# A nanobody against a VRR-NUC domain-containing protein

The site on this VRR-NUC domain-containing protein poses a problem of mixed chemistry: nonpolar side chains and exposed backbone lie among acidic and basic residues. A binder has to cover the greasy parts without leaving buried polar groups unpaired. All structures and binding effects here are computed, and would need experiments to confirm them.

Target sequence: MSESKLQKKILDWLKENGCWVFKTVVCNRSGIPDVIGCTPKGRLFGIEVKYGSNKASQLQEYNLREIAKRGGIAILAYDLETVKKEISNE

Starting nanobody: QVQLQESGGGLVQAGGSLRLSCAASGSPISLLITTWYRQAPGKQREWVATMFRGGSTNYASSVEGRFTLSRDNAKNTVYLQMNSLKPEDTAVYYCNLIRGGNEYWGQGTQVTVSS

Structure prediction before any mutation:
């Protein structure tokens, strides 16, 4: 398993479950979550995908907290199950 | 309403250890994003560590390897274990909780590391 394979599984699951979602590539701000979207109920989410012992940078962590402070769903995910749980509890 | 109480600060010699507690009420701690910040006199408040709702943790480079977050759901408390303390770790430590777009701050607990 790799980080990119995990990210693909997460994107696929989100699409299969009614989310509008995309992978970020180039943004005018640094440390934006890898995966941005909204749930069928219109709630914004940002997901930073990591694998193994890799860590989110300080800026990535900051951006996740900024999303959460505004009522969005902020996820630091090392597996698909975390994403399923957090999105389904929406 | 979510509320929190910090504890565990104090005076310790360099190389020593302390465990800070952030005890929450009004929400299960597993539904909260818990962040520790610290602020030394005359300096900007700095991020120390975060525990996300799923249990994932992340640390500032200045404390990684020395500080460890853990969570006890039965006591509704997040702990910050601080080992190998240095004089530069001296600060007021603040616990911050985020739930559903709301942010909650503690009053802070003083940590003083003497050389």
């Amino acid at each position: 398993m790799s980080e990119s394979k995990l990210q693909k599984k997460i994107l696929d699951w989100l699409k299969e479950n009614g989310c509008w979602v995309f992978k970020t590539v180039v943004c005018n701000r640094s440390g934006i979550p890898d995966v941005i979207g909204c749930t069928p109920k219109g709630r914004l989410f940002g997901i930073e995908v990591k694998y193994g012992s890799n860590k989110a940078s300080q800026l990535q962590e900051y951006n996740l907290r900024e999303i959460a402070k505004r009522g969005g769903i902020a996820i630091l995910a090392y597996d698909l199950e975390t994403v399923k749980k957090e999105i389904s509890n929406e | 309403q979510v509320q929190l109480q910090e504890s565990g600060g104090g005076l310790v010699q360099a190389g020593g250890s302390l465990r800070l507690s952030c005890a929450a009420s009004g929400s299960p701690i597993s539904l909260l994003i818990t962040t520790w910040y610290r602020q030394a006199p005359g300096k900007q408040r700095e991020w120390v560590a975060t525990m996300f709702r799923g249990g994932s943790t992340n640390y500032a480079s200045s404390v990684e390897g020395r500080f460890t977050l853990s969570r006890d759901n039965a006591k509704n408390t997040v702990y910050l274990q601080m080992n190998s303390l240095k004089p530069e770790d001296t600060a007021v430590y603040y616990c911050n909780l985020i739930r559903g777009g709301n942010e909650y701050w503690g009053q802070g607990t003083q940590v003083t590391v003497s050389s």

Numbering runs sequentially along each chain, not by an antibody scheme. At the start, the nanobody's CDR2 reaches target E61, L76 and E86, its framework residues Y37 and W47 lie against target R65, and CDR3 meets target A68 and K69. Each variant carries replacements in the nanobody and is compared with the parent, the best design so far. Its replacements are carried forward only if it ranks better.

## CDR2 and the flanking loops

The first variant combines S56T and N58Y, and computed binding goes down sharply. In the parent, these CDR2 residues hydrogen-bond to the target's backbone, S56 at L76 and N58 at A56. The variant has no reliable pose, so its contacts are unknown. Tyrosine may be too large here, though the threonine could also contribute.

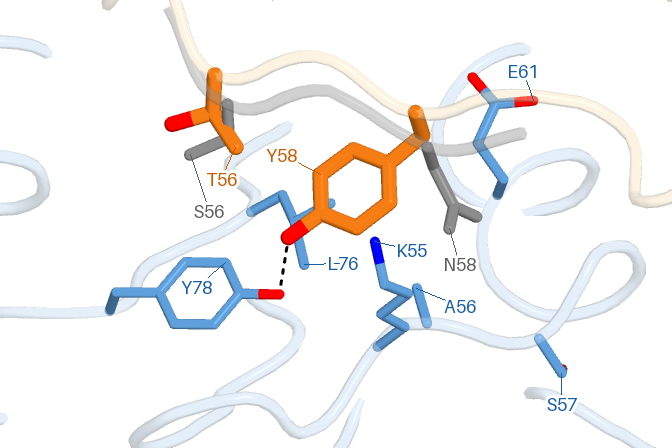
S56T and N58Y near target A56, L76 and Y78, with old side chains in gray, new ones in orange and target residues in blue. Here and below, any dashes link polar atoms that lie close in one sampled model; the discussion ignores those that don't recur across predictions.

T50H with E103N brings a large predicted loss. T50 in CDR2 hydrogen-bonds to target E61, and E103 in CDR3 forms a salt bridge with target K69. Histidine is bulkier than threonine and asparagine has no charge, so either pairing could suffer, but the complex is too uncertain to say which.

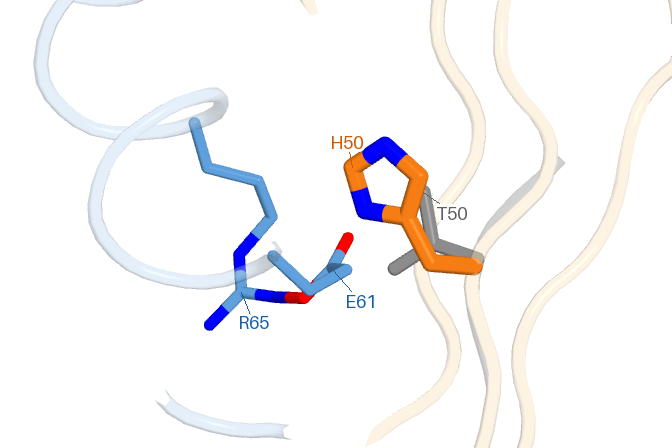
T50H beside target E61 and R65, with the variant laid onto the parent's pose.

With I33L and S56V, predicted affinity increases. Position 33 in CDR1 only grazes the target around A68 and A74 with either side chain. V56 gives up serine's hydrogen bond but still rests on target L76 and Y78, and the nanobody's N58 now also contacts L76. A nonpolar side chain plausibly suits this patch, although neither replacement is tested alone. This variant becomes the parent.

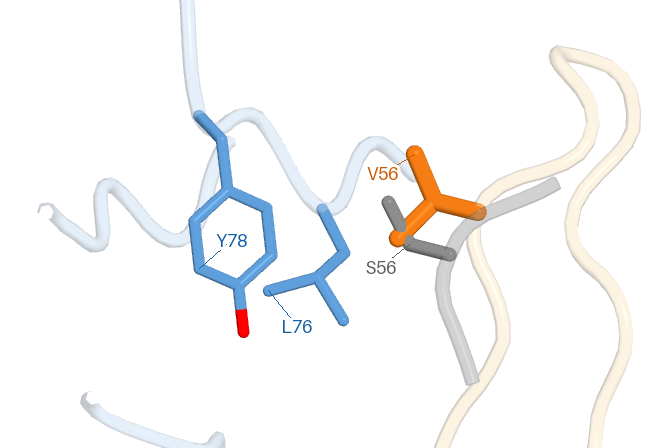
S56V next to target L76 and Y78.

The variant carrying T35D and N58W ranks far worse. In the parent, T35 in CDR1 hydrogen-bonds to target R65, while N58 bonds to target E61 and the backbone of A56. No dependable pose emerges. Aspartate might seem a natural partner for arginine, but any benefit could be masked by a second large aromatic at position 58.

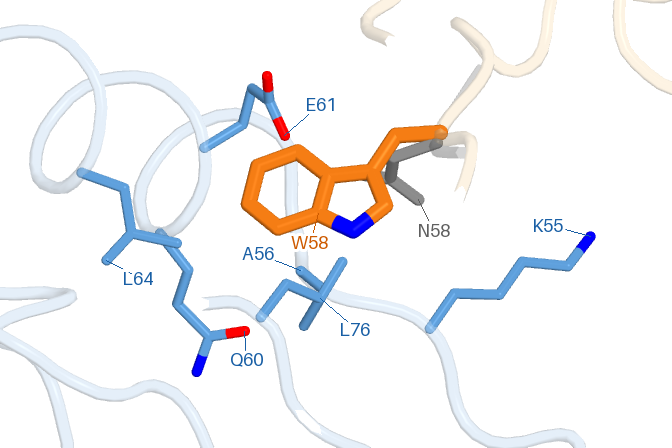
N58W near target A56, E61 and L76, with the variant laid onto the parent's pose.

G54A and N58A together give a predicted gain. In CDR2, A54 keeps glycine's backbone hydrogen bond to target E86 and adds packing against that residue. A58 loses asparagine's hydrogen bonds and only brushes target E61 and L76. Elsewhere, the nanobody's W47 gains a hydrogen bond to E61 and its L33 settles against target R65. A smaller residue at 58 may let the surfaces fit more closely, though the methyl at 54 could matter as much. Both alanines pass into the new parent.

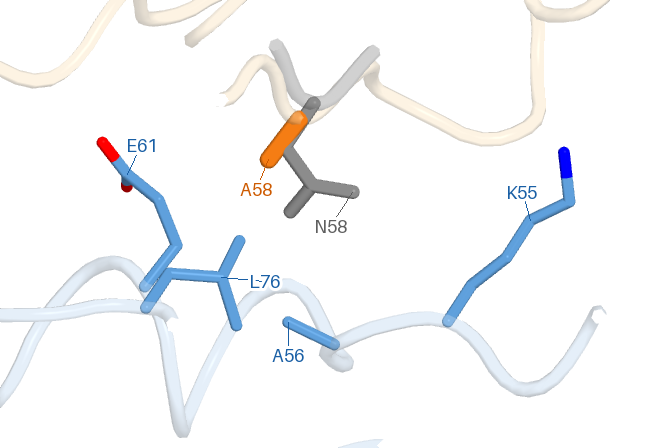
N58A beside target A56, E61 and L76.

## Around the target's E86, L76 and K69

Computed binding goes down steeply with R53Y and G100Y. R53 in CDR2 forms a salt bridge with target E86, despite lying near the positive R43. Tyrosine still touches E86 but cannot pair with its charge. In CDR3, Y100 reaches target R43, where glycine only skimmed target G71. The missing salt bridge is a likely cost that the new packing does not repay.

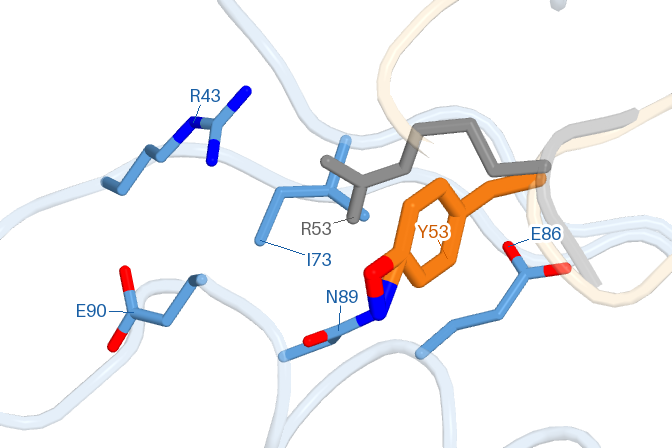
R53Y among target R43, E86 and E90.

For F52L with E103D, predicted affinity decreases greatly. The parent's F52, in CDR2, covers a nonpolar patch formed by target L64, A74 and L76, and its E103 lies along target K69. Both replacements keep the general chemistry while shortening the reach. That may leave gaps, but the variant cannot be placed with confidence.

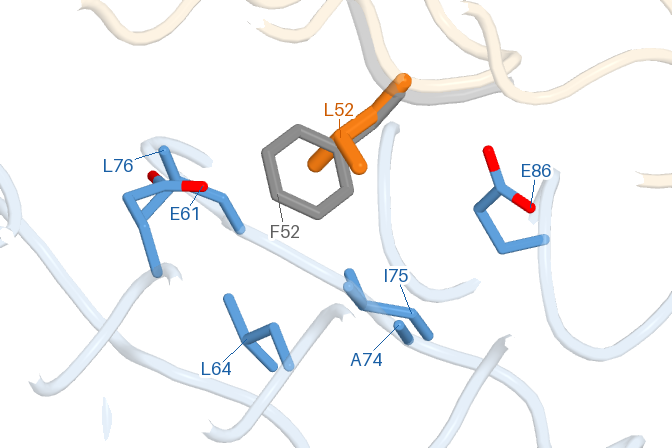
F52L facing target L64, A74 and L76.

Pairing F52L with G101R also produces a large predicted loss. G101 in CDR3 sits lightly beside target K69 and R70, an unwelcoming place for another positive charge. Again there is no trustworthy pose. The shared leucine casts suspicion on the removal of the phenyl ring, without clearing the arginine.

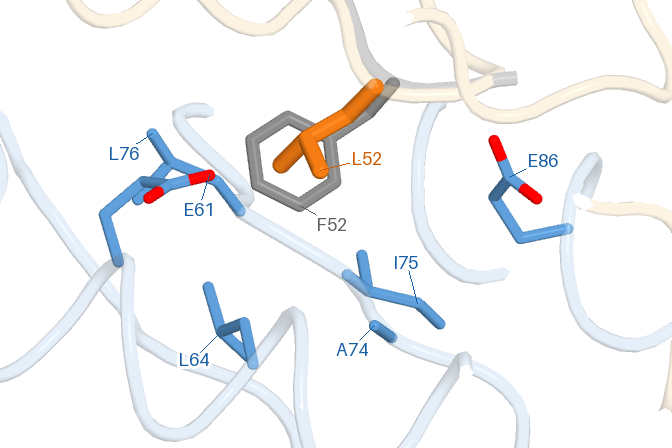
F52L with target L64, A74 and L76 around it.

## CDR1, CDR3 and the helix from E61 to R70

L33W with I98V ranks much worse. Where leucine leaned on target R65, W33 contacts A68, I73 and A74 and hydrogen-bonds to the A74 backbone. V98 in CDR3 retains isoleucine's contacts with target A68 and K69, and the nanobody's E103 regains its salt bridge to K69. These contacts look favorable and do not explain the result.

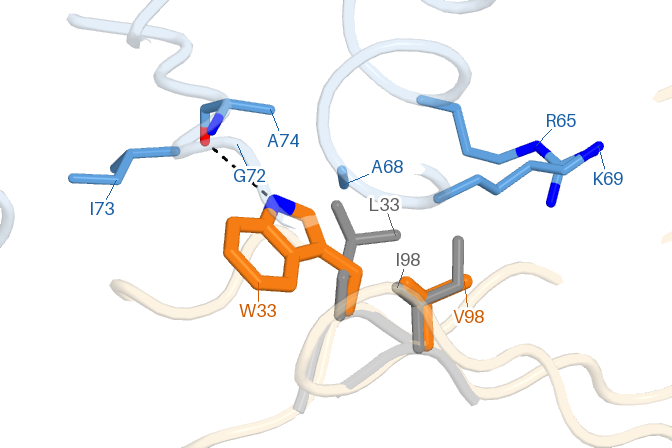
L33W and I98V near target R65, A68, K69 and A74.

G100R and G101N leave computed binding about the same. Both glycines make only glancing contact in the parent. R100 now lies against target R43, bringing like charges together, and N101 rests on target R70. Added packing and repulsion may cancel, or these loop positions may simply be tolerant. The parent is kept.

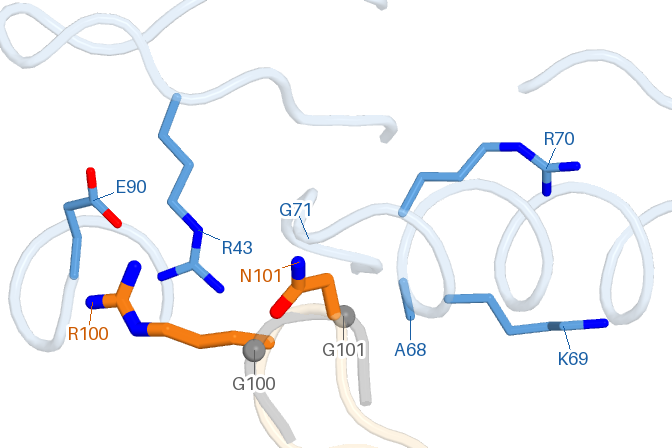
G100R and G101N beside target R43, R70 and G71.

When T50V accompanies F52L, predicted affinity decreases sharply. Valine resembles threonine in shape but lacks the hydroxyl that bonds to target E61, and leucine offers less surface to the patch around target L76. No convincing pose is found. F52L has now appeared in losses with three different partners, which suggests that the ring matters and leaves the cost of T50V unresolved.

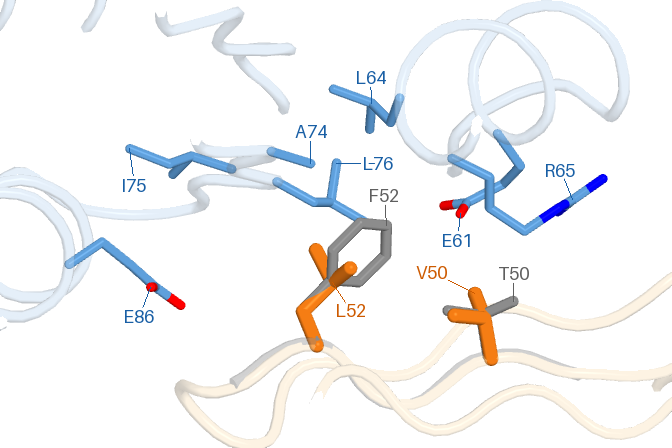
T50V and F52L near target E61, L64, A74 and L76.

A large predicted loss follows A58K and I98T. Lysine puts a long, charged chain where alanine only just reaches target E61 and L76. Threonine makes position 98 smaller and more polar, where isoleucine contacts target A68 and K69. Crowding or weaker nonpolar packing could be responsible, but the pose is too uncertain to tell.

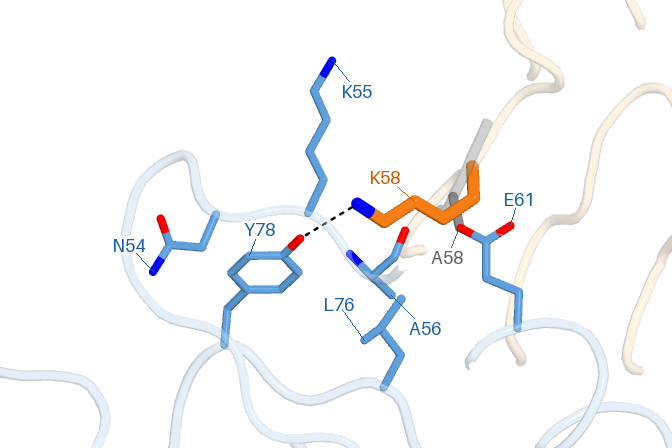
A58K near target K55, A56, E61 and L76.

With L33Y and G101D, computed binding goes up. Y33 trades leucine's contact with target R65 for packing on A68 and A74, and hydrogen-bonds to the A74 backbone. D101 lies against target R70, where a negative charge should be welcome, although no salt bridge is seen. W33 made a similar backbone bond in a variant that ranked far worse, so that bond alone does not ensure a gain. Both replacements enter the parent, and the credit cannot be divided.

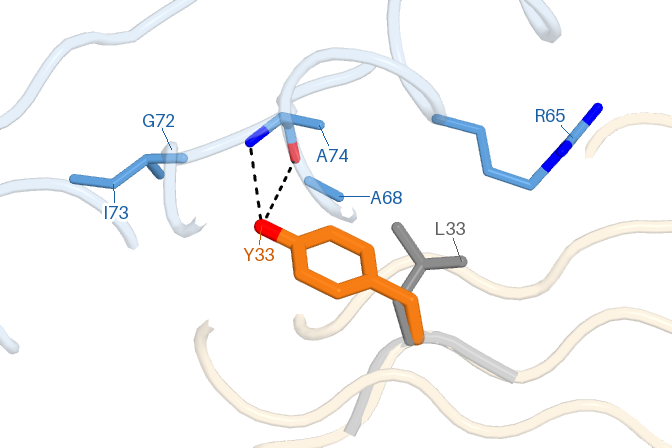
L33Y beside target R65, A68 and A74.

## Contacts along the strand from I73 to L76

The combination of Y33T and R53T ranks far worse. Threonine is probably too short to reproduce tyrosine's bond to the backbone of target A74. It also cannot replace R53's salt bridges, which in this parent reach both E86 and E90 of the target. The variant yields no credible pose, and either change could account for that.

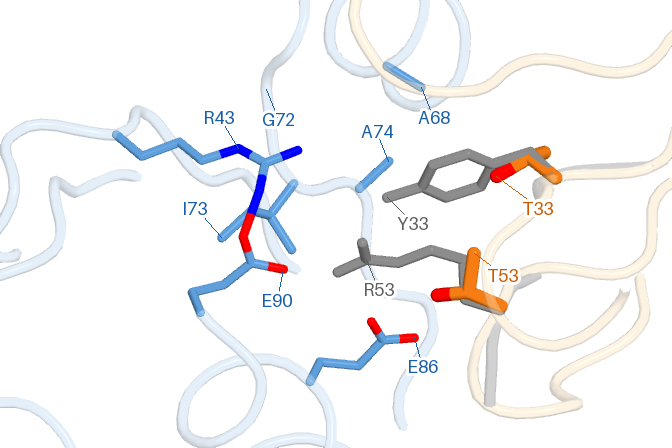
Y33T and R53T near target A74, E86 and E90, with the variant laid onto the parent's pose.

Y33M plus E103Y gives a large predicted loss. M33 lies against target R65, as leucine did, giving up the packing on A68 and A74 and the backbone bond. Y103 hardly reaches target K69, which glutamate lay along. Both positions lose contacts, and the negative charge near the lysine is gone too, so the cost may be shared.

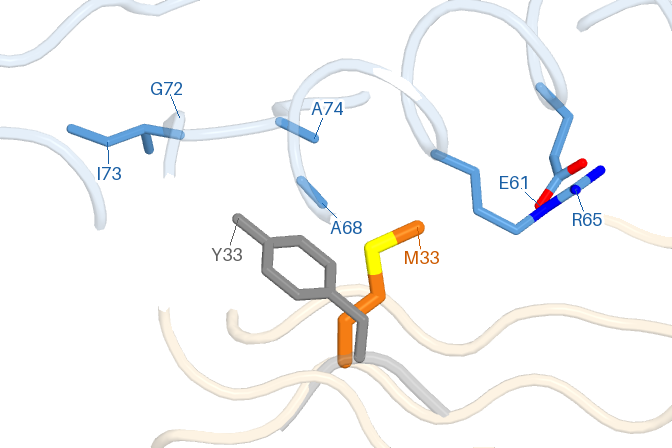
Y33M near target R65, A68 and A74.

Computed binding goes down heavily for Y33L with T50H, and the pose is unreliable. Leucine cannot make tyrosine's bond to target A74, but earlier parents accommodated it. That points to histidine, present in an earlier large loss as well, as a poor substitute for the small hydroxyl side chain facing target E61.

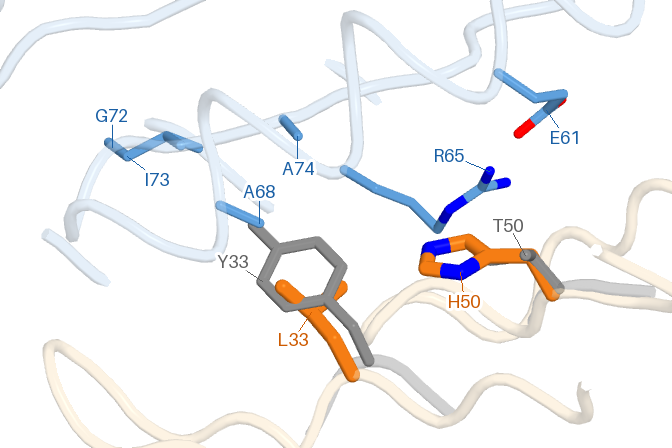
Y33L and T50H near target E61, R65 and A74.

With V56F and A58L, predicted affinity decreases markedly. In the parent, V56 fits against target L76 and Y78, while A58 makes faint contact with target A56 and L76. Both replacements add nonpolar bulk, and no reliable pose remains. The likely reading is that this edge of CDR2 has little spare room.

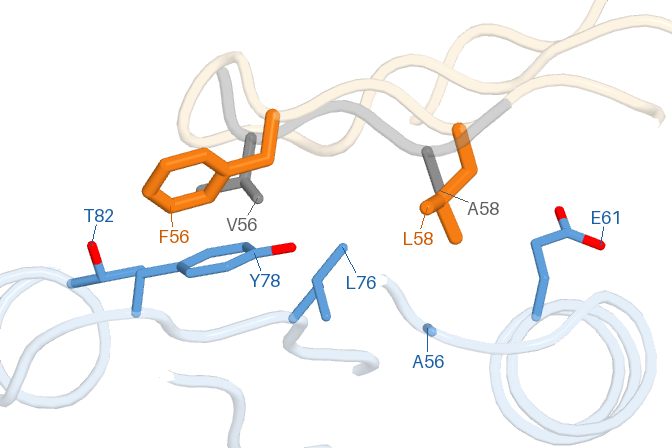
V56F and A58L near target A56, L76 and Y78.

## The whole interface

The best design is the parent formed by L33Y and G101D. Relative to the start it carries I33Y, G54A, S56V, N58A and G101D. It ranks far better than the starting nanobody, and its interface is predicted with confidence.

Final nanobody: QVQLQESGGGLVQAGGSLRLSCAASGSPISLLYTTWYRQAPGKQREWVATMFRAGVTAYASSVEGRFTLSRDNAKNTVYLQMNSLKPEDTAVYYCNLIRGDNEYWGQGTQVTVSS

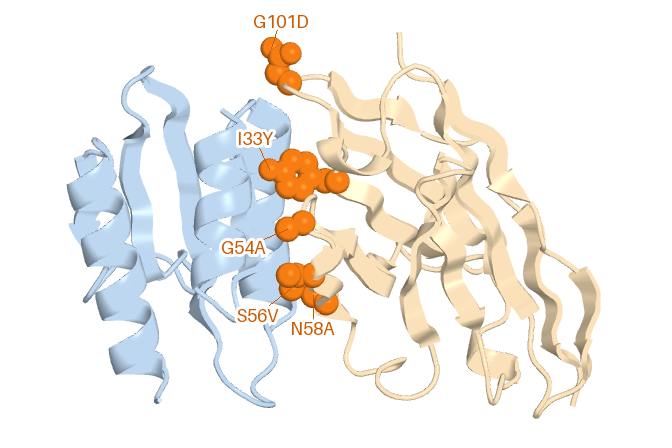
The final complex, with the target in pale blue, the nanobody in pale orange and the side chains that differ from the start as orange spheres.

Because replacements come in pairs, the preferences at single positions remain inferences. The predictions favor a nonpolar center: the nanobody's aromatic F52 over target L64, A74 and L76, compact V56 against L76 and Y78, and I98 against A68 and K69. Tyrosine at 33 suits the neighboring surface, combining packing with a hydrogen bond to the target's A74 backbone.

Around this center, the predictions favor matched polar partners. The nanobody's T50 and W47 hydrogen-bond to target E61, and its Y37 to target R65. Positive R53 pairs with target E86 and E90, with small A54 alongside, while acidic D101 and E103 face target R70 and K69. The framework's E64 adds a salt bridge to target K55.

The predictions argue against bulk at nanobody position 58, where alanine serves well and every residue larger than the original asparagine accompanies a large loss. They also discourage shrinking F52, putting histidine at 50, removing the charge at 53, and replacing I98 or E103 with the residues tried here.